# Fitting an antibody to a PilT domain protein

A lysine on one loop of the target, a PilT domain protein from Geodermatophilaceae, met both chains of the starting antibody Fv. Around it lay a mixed surface of arginines, histidines and acidic residues. All structures and binding outcomes here were computational predictions, and none was measured.

Target sequence: MRVLLDTHALVWAATTPERLGSGADVLADADVRLVSAVSIWELAIKQHLGKLSVGSDVRVWTRRVTSELVLDHLPVTADHAAAVEHLPDVHRDPFDRLLVAQAVAEGAVLLTADDRLTAYGDVVRLVG

Starting antibody: VH: EVQLVESGGGLVQPGGSLRLSCAASEFTYDDEAMSWVRQAPGKGLEWVSVIAEGGNIAYADSVKGRFTISRDNSKNTLYLQMNSLRAEDTGVYYCARDKNDTMDYWGQGTLVTVSS VL: DIQMTQSPSSLSASVGDRVTITCQASQDVDYKLNWYQQKPGKAPKLLIFDAAELQTGVPSRFSASGSGTDFTFTISSLQPEDIATYYCHQNYELSYTFGQGTRLEIK

Backbone model:
């Protein structure tokens, strides 16, 4: 199973994996664990604004976490970005919409703490 | 479901101190963002303080240096230590869960009255 | 701090009327604008998040739109239970701010 982590799921996996609940087993059993450039971008914005802190430079933190958790980095492609046009109008957050589009395109399940995203269907797995 | 219960309000003289508590049920939220919001009698909502995911803290200018937000994750409890209280701090104090940067669950509030 | 200005500050309307409340931010908050309802003696309740998205369990007569600095909240057909004060709230910054509130009454 291929798994894509949203920003909160990534931070929890790196710092407080018990918060993932059953999602920790899903992550541990995954064949591929993806972290998107979208989540890193969102993390950088939130840390700059003070809404979230990982305690260090985002680039440094990301490299460490990617190594420790054996994550594959997922770039944003033009096909990922274009796919957002065809998503249903569940909500407006562009970071989440792009992550859902990437999950669909990559055949991955998006792990998220945001229960608002479950309206996208089985592509989303709620954690926490 | 999330349930938030505030306590610790009461009558206090100007210059006094109170500590408000907000007990949460149904989840452990080590890094969940939590806010305090107050409402003076007959007035609108005023955000007071937040403890964000990862532990960053912010305060409204009106309370900086006098109020301290904290939490004890082992007790699933949020606190607001209020020092050097003034008459204008009078109001109902709500705690709220700050999920996805929105306050989706609120307690019922605790009344703080600062009066001589 | 980002200042939020609501209009009007109070409003009287009849059951069945369309009610519109506006909120103006002092700077661009993108879509990070939310609406809360507070009935007398009760805690506030989240109605609308991300400028236009209905919170679960909120009736479809409530709607909102806008981005940037100008936002609108609408009740399409006012009901007696909608008597409340309505607040906009920006969550663009960590230091949240609310509008001053709009008190809605039935004629």
């Amino acid at each position: 199973m291929r798994v894509l982590l949203d920003t909160h799921a990534l931070v929890w996996a790196a710092t407080t994996p018990e918060r993932l609940g059953s999602g920790a087993d899903v992550l541990a059993d995954a064949d591929v664990r993806l972290v998107s450039a979208v989540s890193i971008w969102e993390l950088a914005i939130k840390q700059h604004l003070g809404k979230l802190s990982v305690g260090s430079d985002v680039r440094v933190w990301t490299r460490r976490v990617t190594s420790e958790l054996v994550l594959d980095h997922l770039p944003v492609t033009a096909d990922h970005a274009a796919a957002v046009e065809h998503l249903p109008d569940v909500h407006r957050d562009p970071f989440d919409r792009l992550l859902v589009a990437q999950a669909v395109a990559e055949g991955a399940v998006l792990l998220t703490a945001d229960d608002r995203l479950t309206a996208y269907g089985d592509v989303v797995r709620l954690v926490g | 479901e999330v349930q938030l219960v505030e306590s610790g309000g009461g009558l206090v003289q100007p210059g006094g101190s109170l500590r408000l508590s907000c007990a949460a049920s149904e989840f452990t939220y080590d890094d969940e963002a939590m806010s305090w919001v107050r409402q003076a009698p007959g007035k609108g909502l005023e955000w007071v303080s937040v403890i964000a995911e990862g532990g960053n803290i912010a305060y409204a200018d009106s309370v900086k240096g006098r109020f301290t937000i904290s939490r004890d994750n082992s007790k699933n409890t949020l606190y607001l230590q209020m020092n050097s209280l003034r008459a204008e701090d009078t109001g109902v104090y709500y705690c709220a869960r700050d999920k996805n940067d929105t306050m989706d669950y609120w307690g019922q509030g605790t009344l703080v009255t600062v009066s001589s | 701090d980002i200042q939020m200005t609501q209009s009007p500050s109070s409003l009287s309307a009849s059951v069945g009327d369309r009610v519109t409340i506006t909120c103006q931010a002092s700077q661009d908050v993108d879509y990070k604008l939310n609406w809360y309802q507070q009935k007398p003696g009760k805690a506030p309740k989240l109605l609308i998040f991300d400028a236009a998205e209905l919170q679960t369990g909120v009736p479809s007569r409530f709607s909102a739109s806008g981005s940037g600095t100008d936002f609108t909240f609408t009740i399409s057909s006012l009901q007696p239970e909608d008597i409340a004060t309505y607040y906009c709230h920006q969550n663009y910054e960590l230091s949240y701010t609310f509008g001053q509130g709009t008190r809605l009454e039935i004629k």

That lysine was Lys51. Antibody residues are marked HC (heavy chain) or LC (light chain), and unmarked residues belong to the target. Numbering runs sequentially along each chain.

## Round 1: LC E53D/E93G

LC Glu53 in CDR-L2 rested against His91 and Arg92, hydrogen-bonding to the arginine's backbone, while LC Glu93 grazed Lys51. The edits were predicted to strengthen binding, making this design the current lead. Both positions kept their contacts, and Arg19 switched its salt bridge from HC Glu32 to HC Asp31. None of this clearly explained the gain.

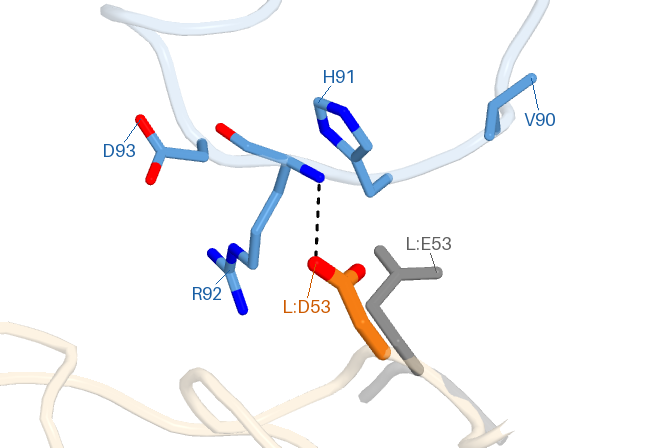
LC E53D near His91 and Arg92, with the old side chain gray, the new one orange and target residues blue. Throughout, dashed lines are the polar contacts of just the one model drawn; the text counts only contacts that most of the models share.

## Round 2: LC Y31D/F49Y

LC Tyr31 in CDR-L1 lay against Pro94, and the framework residue LC Phe49 against Arg116. Replacing them was predicted to be tolerated, without displacing the current lead. LC Asp31 made no lasting contact, while LC Tyr49 preserved the packing, suggesting that either ring suited Arg116.

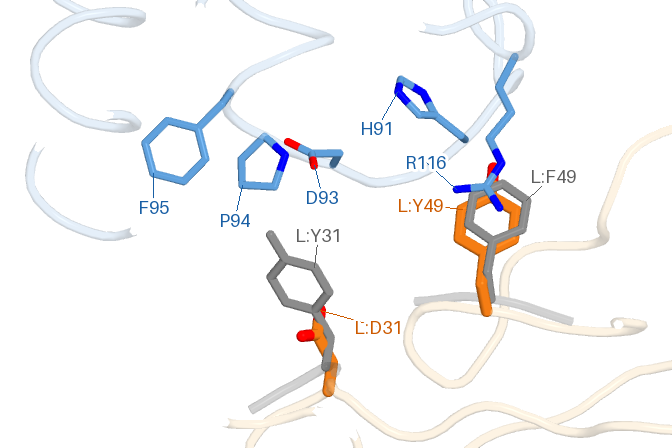
LC Y31D/F49Y beside Pro94 and Arg116.

## Round 3: HC E32Y and LC Q55W

HC Glu32 brushed Arg19, and LC Gln55 hydrogen-bonded to Arg116. This pair of edits was predicted to weaken binding. HC Tyr32 only skimmed Trp12. LC Trp55 packed against Arg116, which lost its hydrogen bonds to that position and HC Thr102, possibly a poor trade for a charged group.

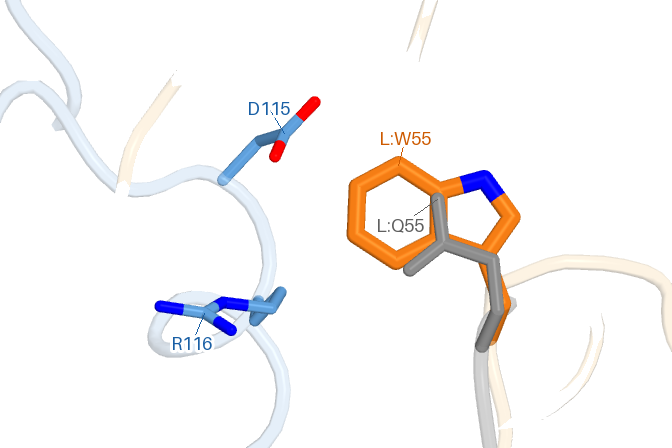
LC Q55W with Asp115 and Arg116.

## Round 4: HC E53D and LC F49D

HC Glu53 in CDR-H2 hydrogen-bonded to His8, leaned on Leu52 and paired backbones with Ser53. LC Phe49 covered Arg116. The edits were predicted to be severely damaging. LC Asp49 gained a salt bridge to Arg116, but HC Thr102 lost its bond there, and HC Asp53 made only glancing contacts. Aspartate was probably too short to reach His8.

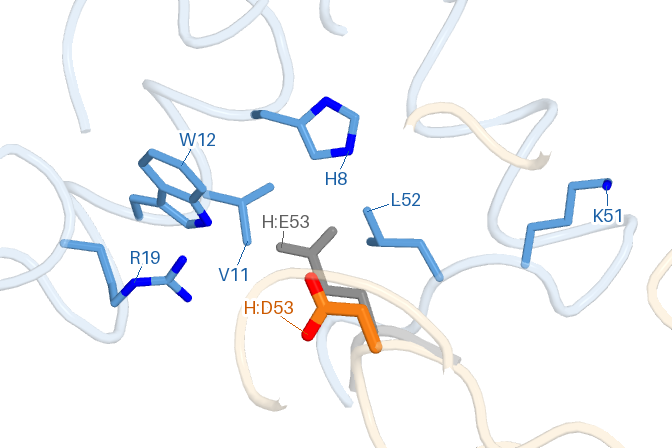
HC E53D among His8, Lys51 and Leu52.

## Round 5: HC D101F and LC D50Y

HC Asp101 in CDR-H3 formed a salt bridge with Lys51, whereas LC Asp50 sat near the similarly charged Asp93. Aromatic replacements were predicted to weaken binding sharply. The complex could not be modelled reliably, though removing the lysine's charge partner was a plausible cause.

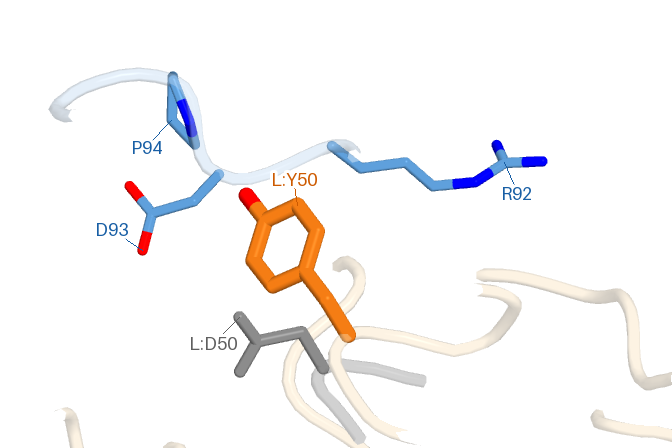
LC D50Y near Arg92, Asp93 and Pro94.

## Round 6: LC Y92K/L94M

In CDR-L3, LC Tyr92 lightly touched Leu49 and Lys51, and LC Leu94 rested on Gly50. Predicted binding was essentially unchanged, so the current lead stayed. LC Lys92 remained peripheral, while LC Met94 lay across Gly50 and Lys51, apparently an adequate nonpolar substitute.

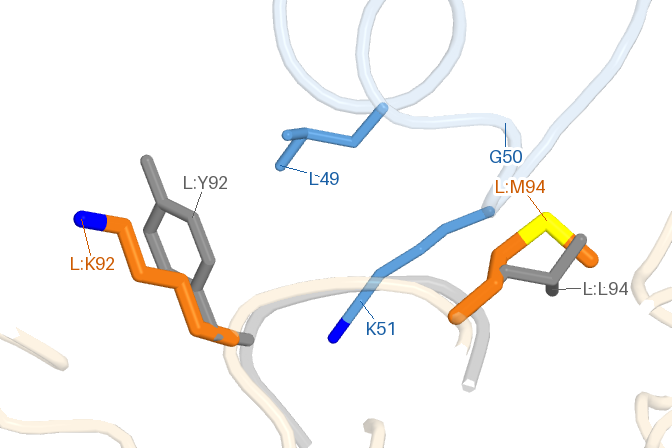
LC Y92K/L94M alongside Leu49, Gly50 and Lys51.

## Round 7: HC N56Y/T102D and LC L94V

HC Asn56 hydrogen-bonded to the Gly50 backbone and HC Thr102 to Arg116, while LC Leu94 contacted Gly50. Together, the edits were predicted to be highly damaging. No dependable structure emerged, so blaming the replacement of those hydrogen-bonding side chains remained a guess.

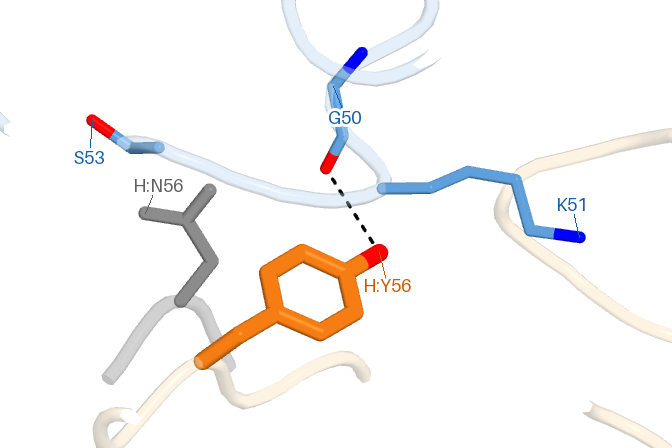
HC N56Y near Gly50, Lys51 and Ser53.

## Round 8: HC D30E/G54N

HC Asp30 in CDR-H1 scarcely reached Arg19, and HC Gly54 in CDR-H2 just brushed Ser53. Binding was predicted to weaken greatly, and the antibody's placement became uncertain. Such faint contacts offered no explanation, although glycine may have allowed a loop shape that supported neighboring HC Glu53.

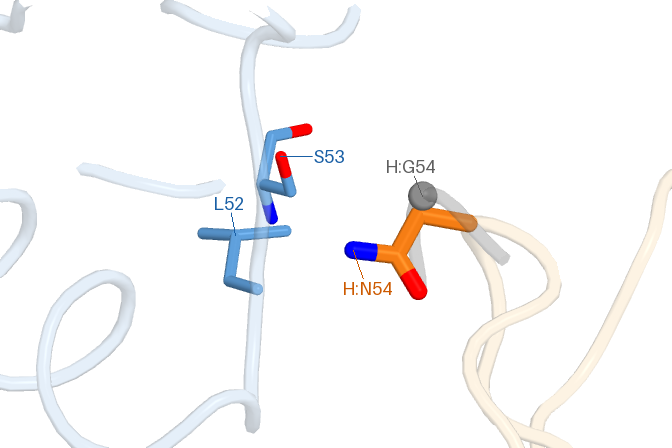
HC G54N beside Leu52 and Ser53.

## Round 9: HC A52Y and LC N91D

Both original residues met Lys51, HC Ala52 by packing and LC Asn91 through a backbone hydrogen bond. Changing them was predicted to be damaging. Yet those contacts survived, and backbone bonds appeared from HC Asp30 to Arg19 and LC Gly93 to Lys51, leaving the decline unexplained.

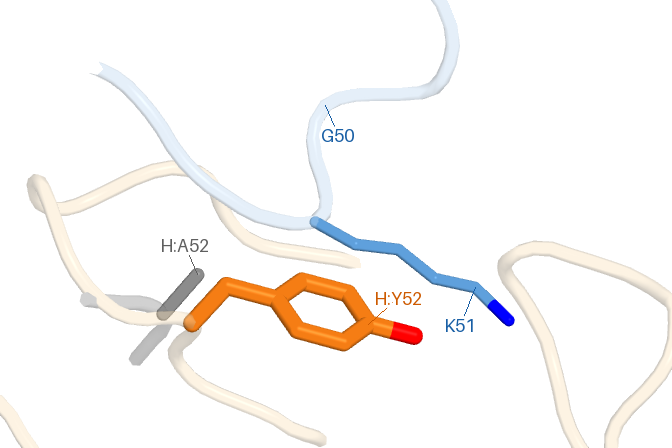
HC A52Y with Gly50 and Lys51.

## Round 10: LC N91Y/L94Q

LC Asn91 offered its backbone to Lys51, and LC Leu94 sat against Gly50. These edits were predicted to weaken binding substantially. LC Tyr91 kept the backbone bond, while LC Gln94 shifted to Leu49, packing there and hydrogen-bonding to its backbone. The contacts gave no clear cause, though extra bulk or polarity might have strained the fit.

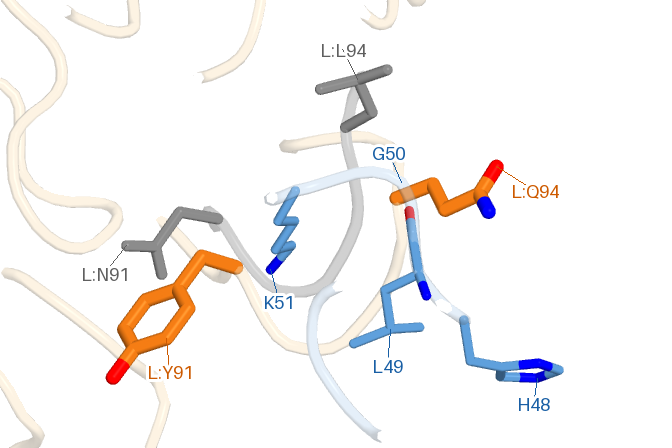
LC N91Y/L94Q by Leu49, Gly50 and Lys51.

## Round 11: HC E32D and LC L94D

HC Glu32 made marginal contact with Arg19, while LC Leu94 leaned on Gly50. Aspartate at both positions was predicted to be very damaging. The model gave no trustworthy arrangement, but placing a charge where leucine had met the target could have been costly.

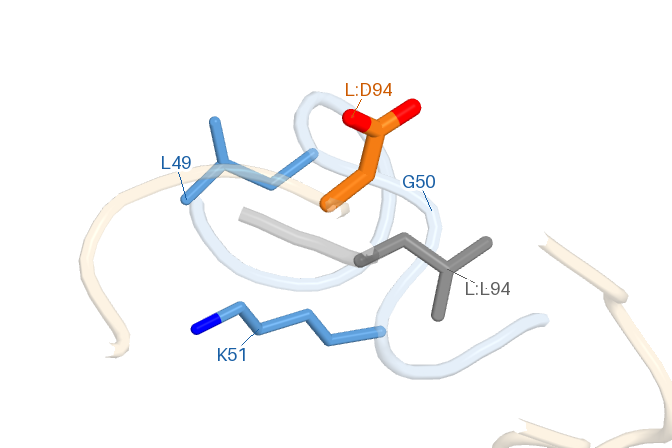
LC L94D near Leu49, Gly50 and Lys51.

## Round 12: HC N100R and LC D50Y

HC Asn100 in CDR-H3 hydrogen-bonded to Asp114, and LC Asp50 lay close to Asp93. The combination was predicted to weaken binding. That was despite HC Arg100 forming salt bridges with Asp6 and Asp114, and LC Tyr50 packing against Asp93. Perhaps stripping water from these charges cost more than the contacts repaid.

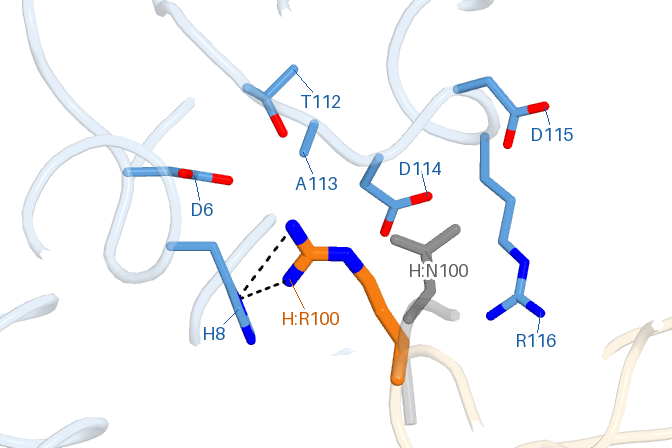
HC N100R with Asp6, Asp114 and Arg116.

## Round 13: HC D30Y and LC Y96S

HC Asp30 grazed Arg19, and LC Tyr96 had no consistent target contact. The edits were predicted to be advantageous and joined the current lead. HC Tyr30 packed against Arg19, plausibly because rings suit arginine's flat charged group. LC Ser96 stayed off the target but may have let CDR-L3 resettle: Lys51 gained hydrogen bonds from LC Asn91 and LC Gly93. Meanwhile, LC Leu94's packing and HC Asp31's salt bridge disappeared.

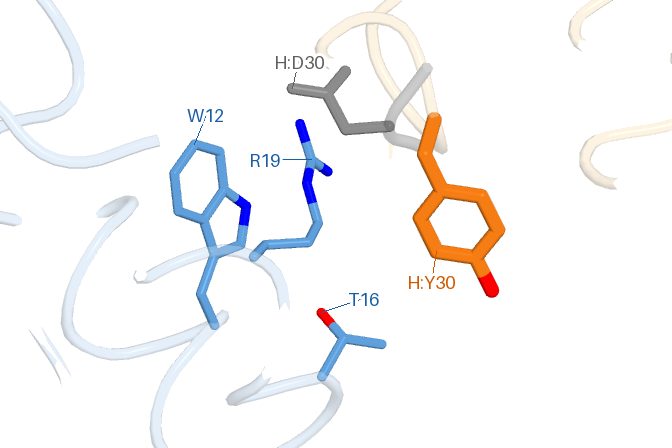
HC D30Y near Trp12, Thr16 and Arg19.

## Round 14: HC D101K and LC Y92F

HC Asp101 paired with the charge of Lys51, and LC Tyr92 now rested on Leu49. The replacements were predicted to weaken binding severely. HC Lys101 bridged to Asp93 and Asp96 instead, LC Phe92 made only faint contacts, and the interactions gained in round 13 vanished. Charge reversal beside Lys51 was the likeliest culprit.

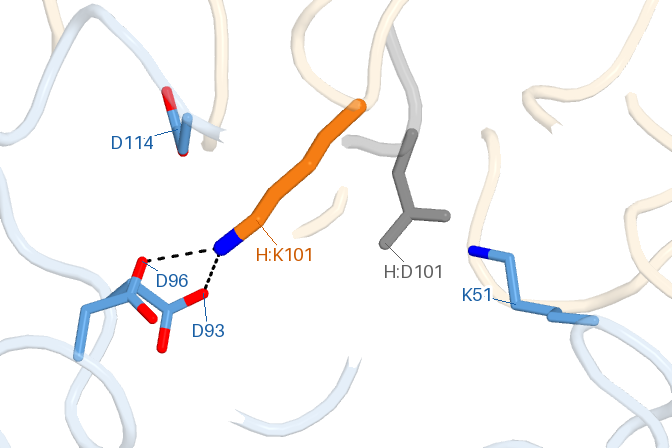
HC D101K among Lys51, Asp93 and Asp96.

## Round 15: HC Y29F/E32D/D101E

HC Tyr29 lacked a stable contact, HC Glu32 skimmed Arg19, and HC Asp101 held its salt bridge to Lys51. This set was predicted to strengthen binding and was carried forward. HC Glu101 kept the bridge and added packing, probably through its extra length. HC Asp32 formed a salt bridge with Arg19, which HC Phe29 merely brushed. HC Tyr30 also reached Glu18, and LC Tyr92 replaced LC Gly93 as a backbone partner for Lys51. No edit could be credited alone.

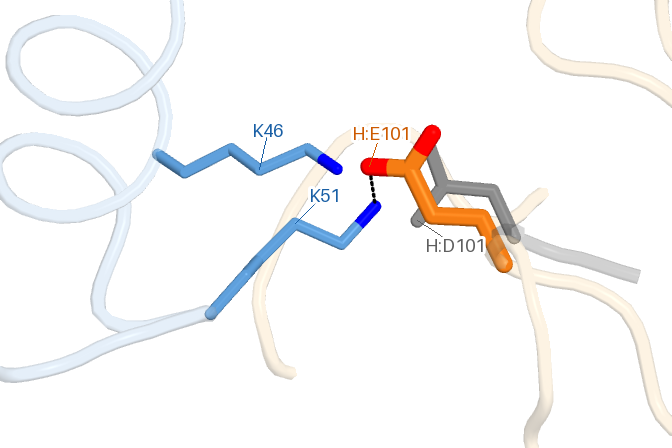
HC D101E with Lys46 and Lys51.

## The best design

The round 15 design, carrying HC Y29F/D30Y/E32D/D101E and LC E53D/E93G/Y96S, was best overall and was predicted to bind far more strongly than the start.

Final antibody: VH: EVQLVESGGGLVQPGGSLRLSCAASEFTFYDDAMSWVRQAPGKGLEWVSVIAEGGNIAYADSVKGRFTISRDNSKNTLYLQMNSLRAEDTGVYYCARDKNETMDYWGQGTLVTVSS VL: DIQMTQSPSSLSASVGDRVTITCQASQDVDYKLNWYQQKPGKAPKLLIFDAADLQTGVPSRFSASGSGTDFTFTISSLQPEDIATYYCHQNYGLSSTFGQGTRLEIK

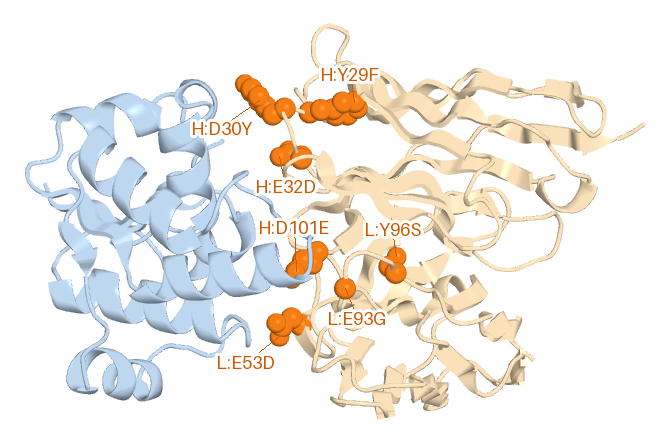
The whole final complex, with the target pale blue, the antibody pale orange and side chains that differ from the start as orange spheres.

## What this target wants

Because edits always came in groups, preferences at single positions remained inferences. The predictions favored surrounding Lys51 with an acid at HC 101, a small residue at HC 52 and backbone hydrogen bonds from CDR-L3. Arg19 suited a ring at HC 30 and an acid at HC 32, while His8 suited the reach of HC Glu53.

Elsewhere, the favored designs kept neutral hydrogen-bonding side chains at HC 56, 100 and 102, facing Gly50, Asp114 and Arg116 respectively. They also placed a ring at LC 49 against Arg116 and aspartate at LC 53 beside His91 and Arg92.

The predictions argued against a positive or aromatic residue at HC 101, shortening HC Glu53, replacing HC Gly54 or making LC 94 polar. They also discouraged trading established contacts for new salt bridges, which repeatedly appeared in designs expected to bind more weakly.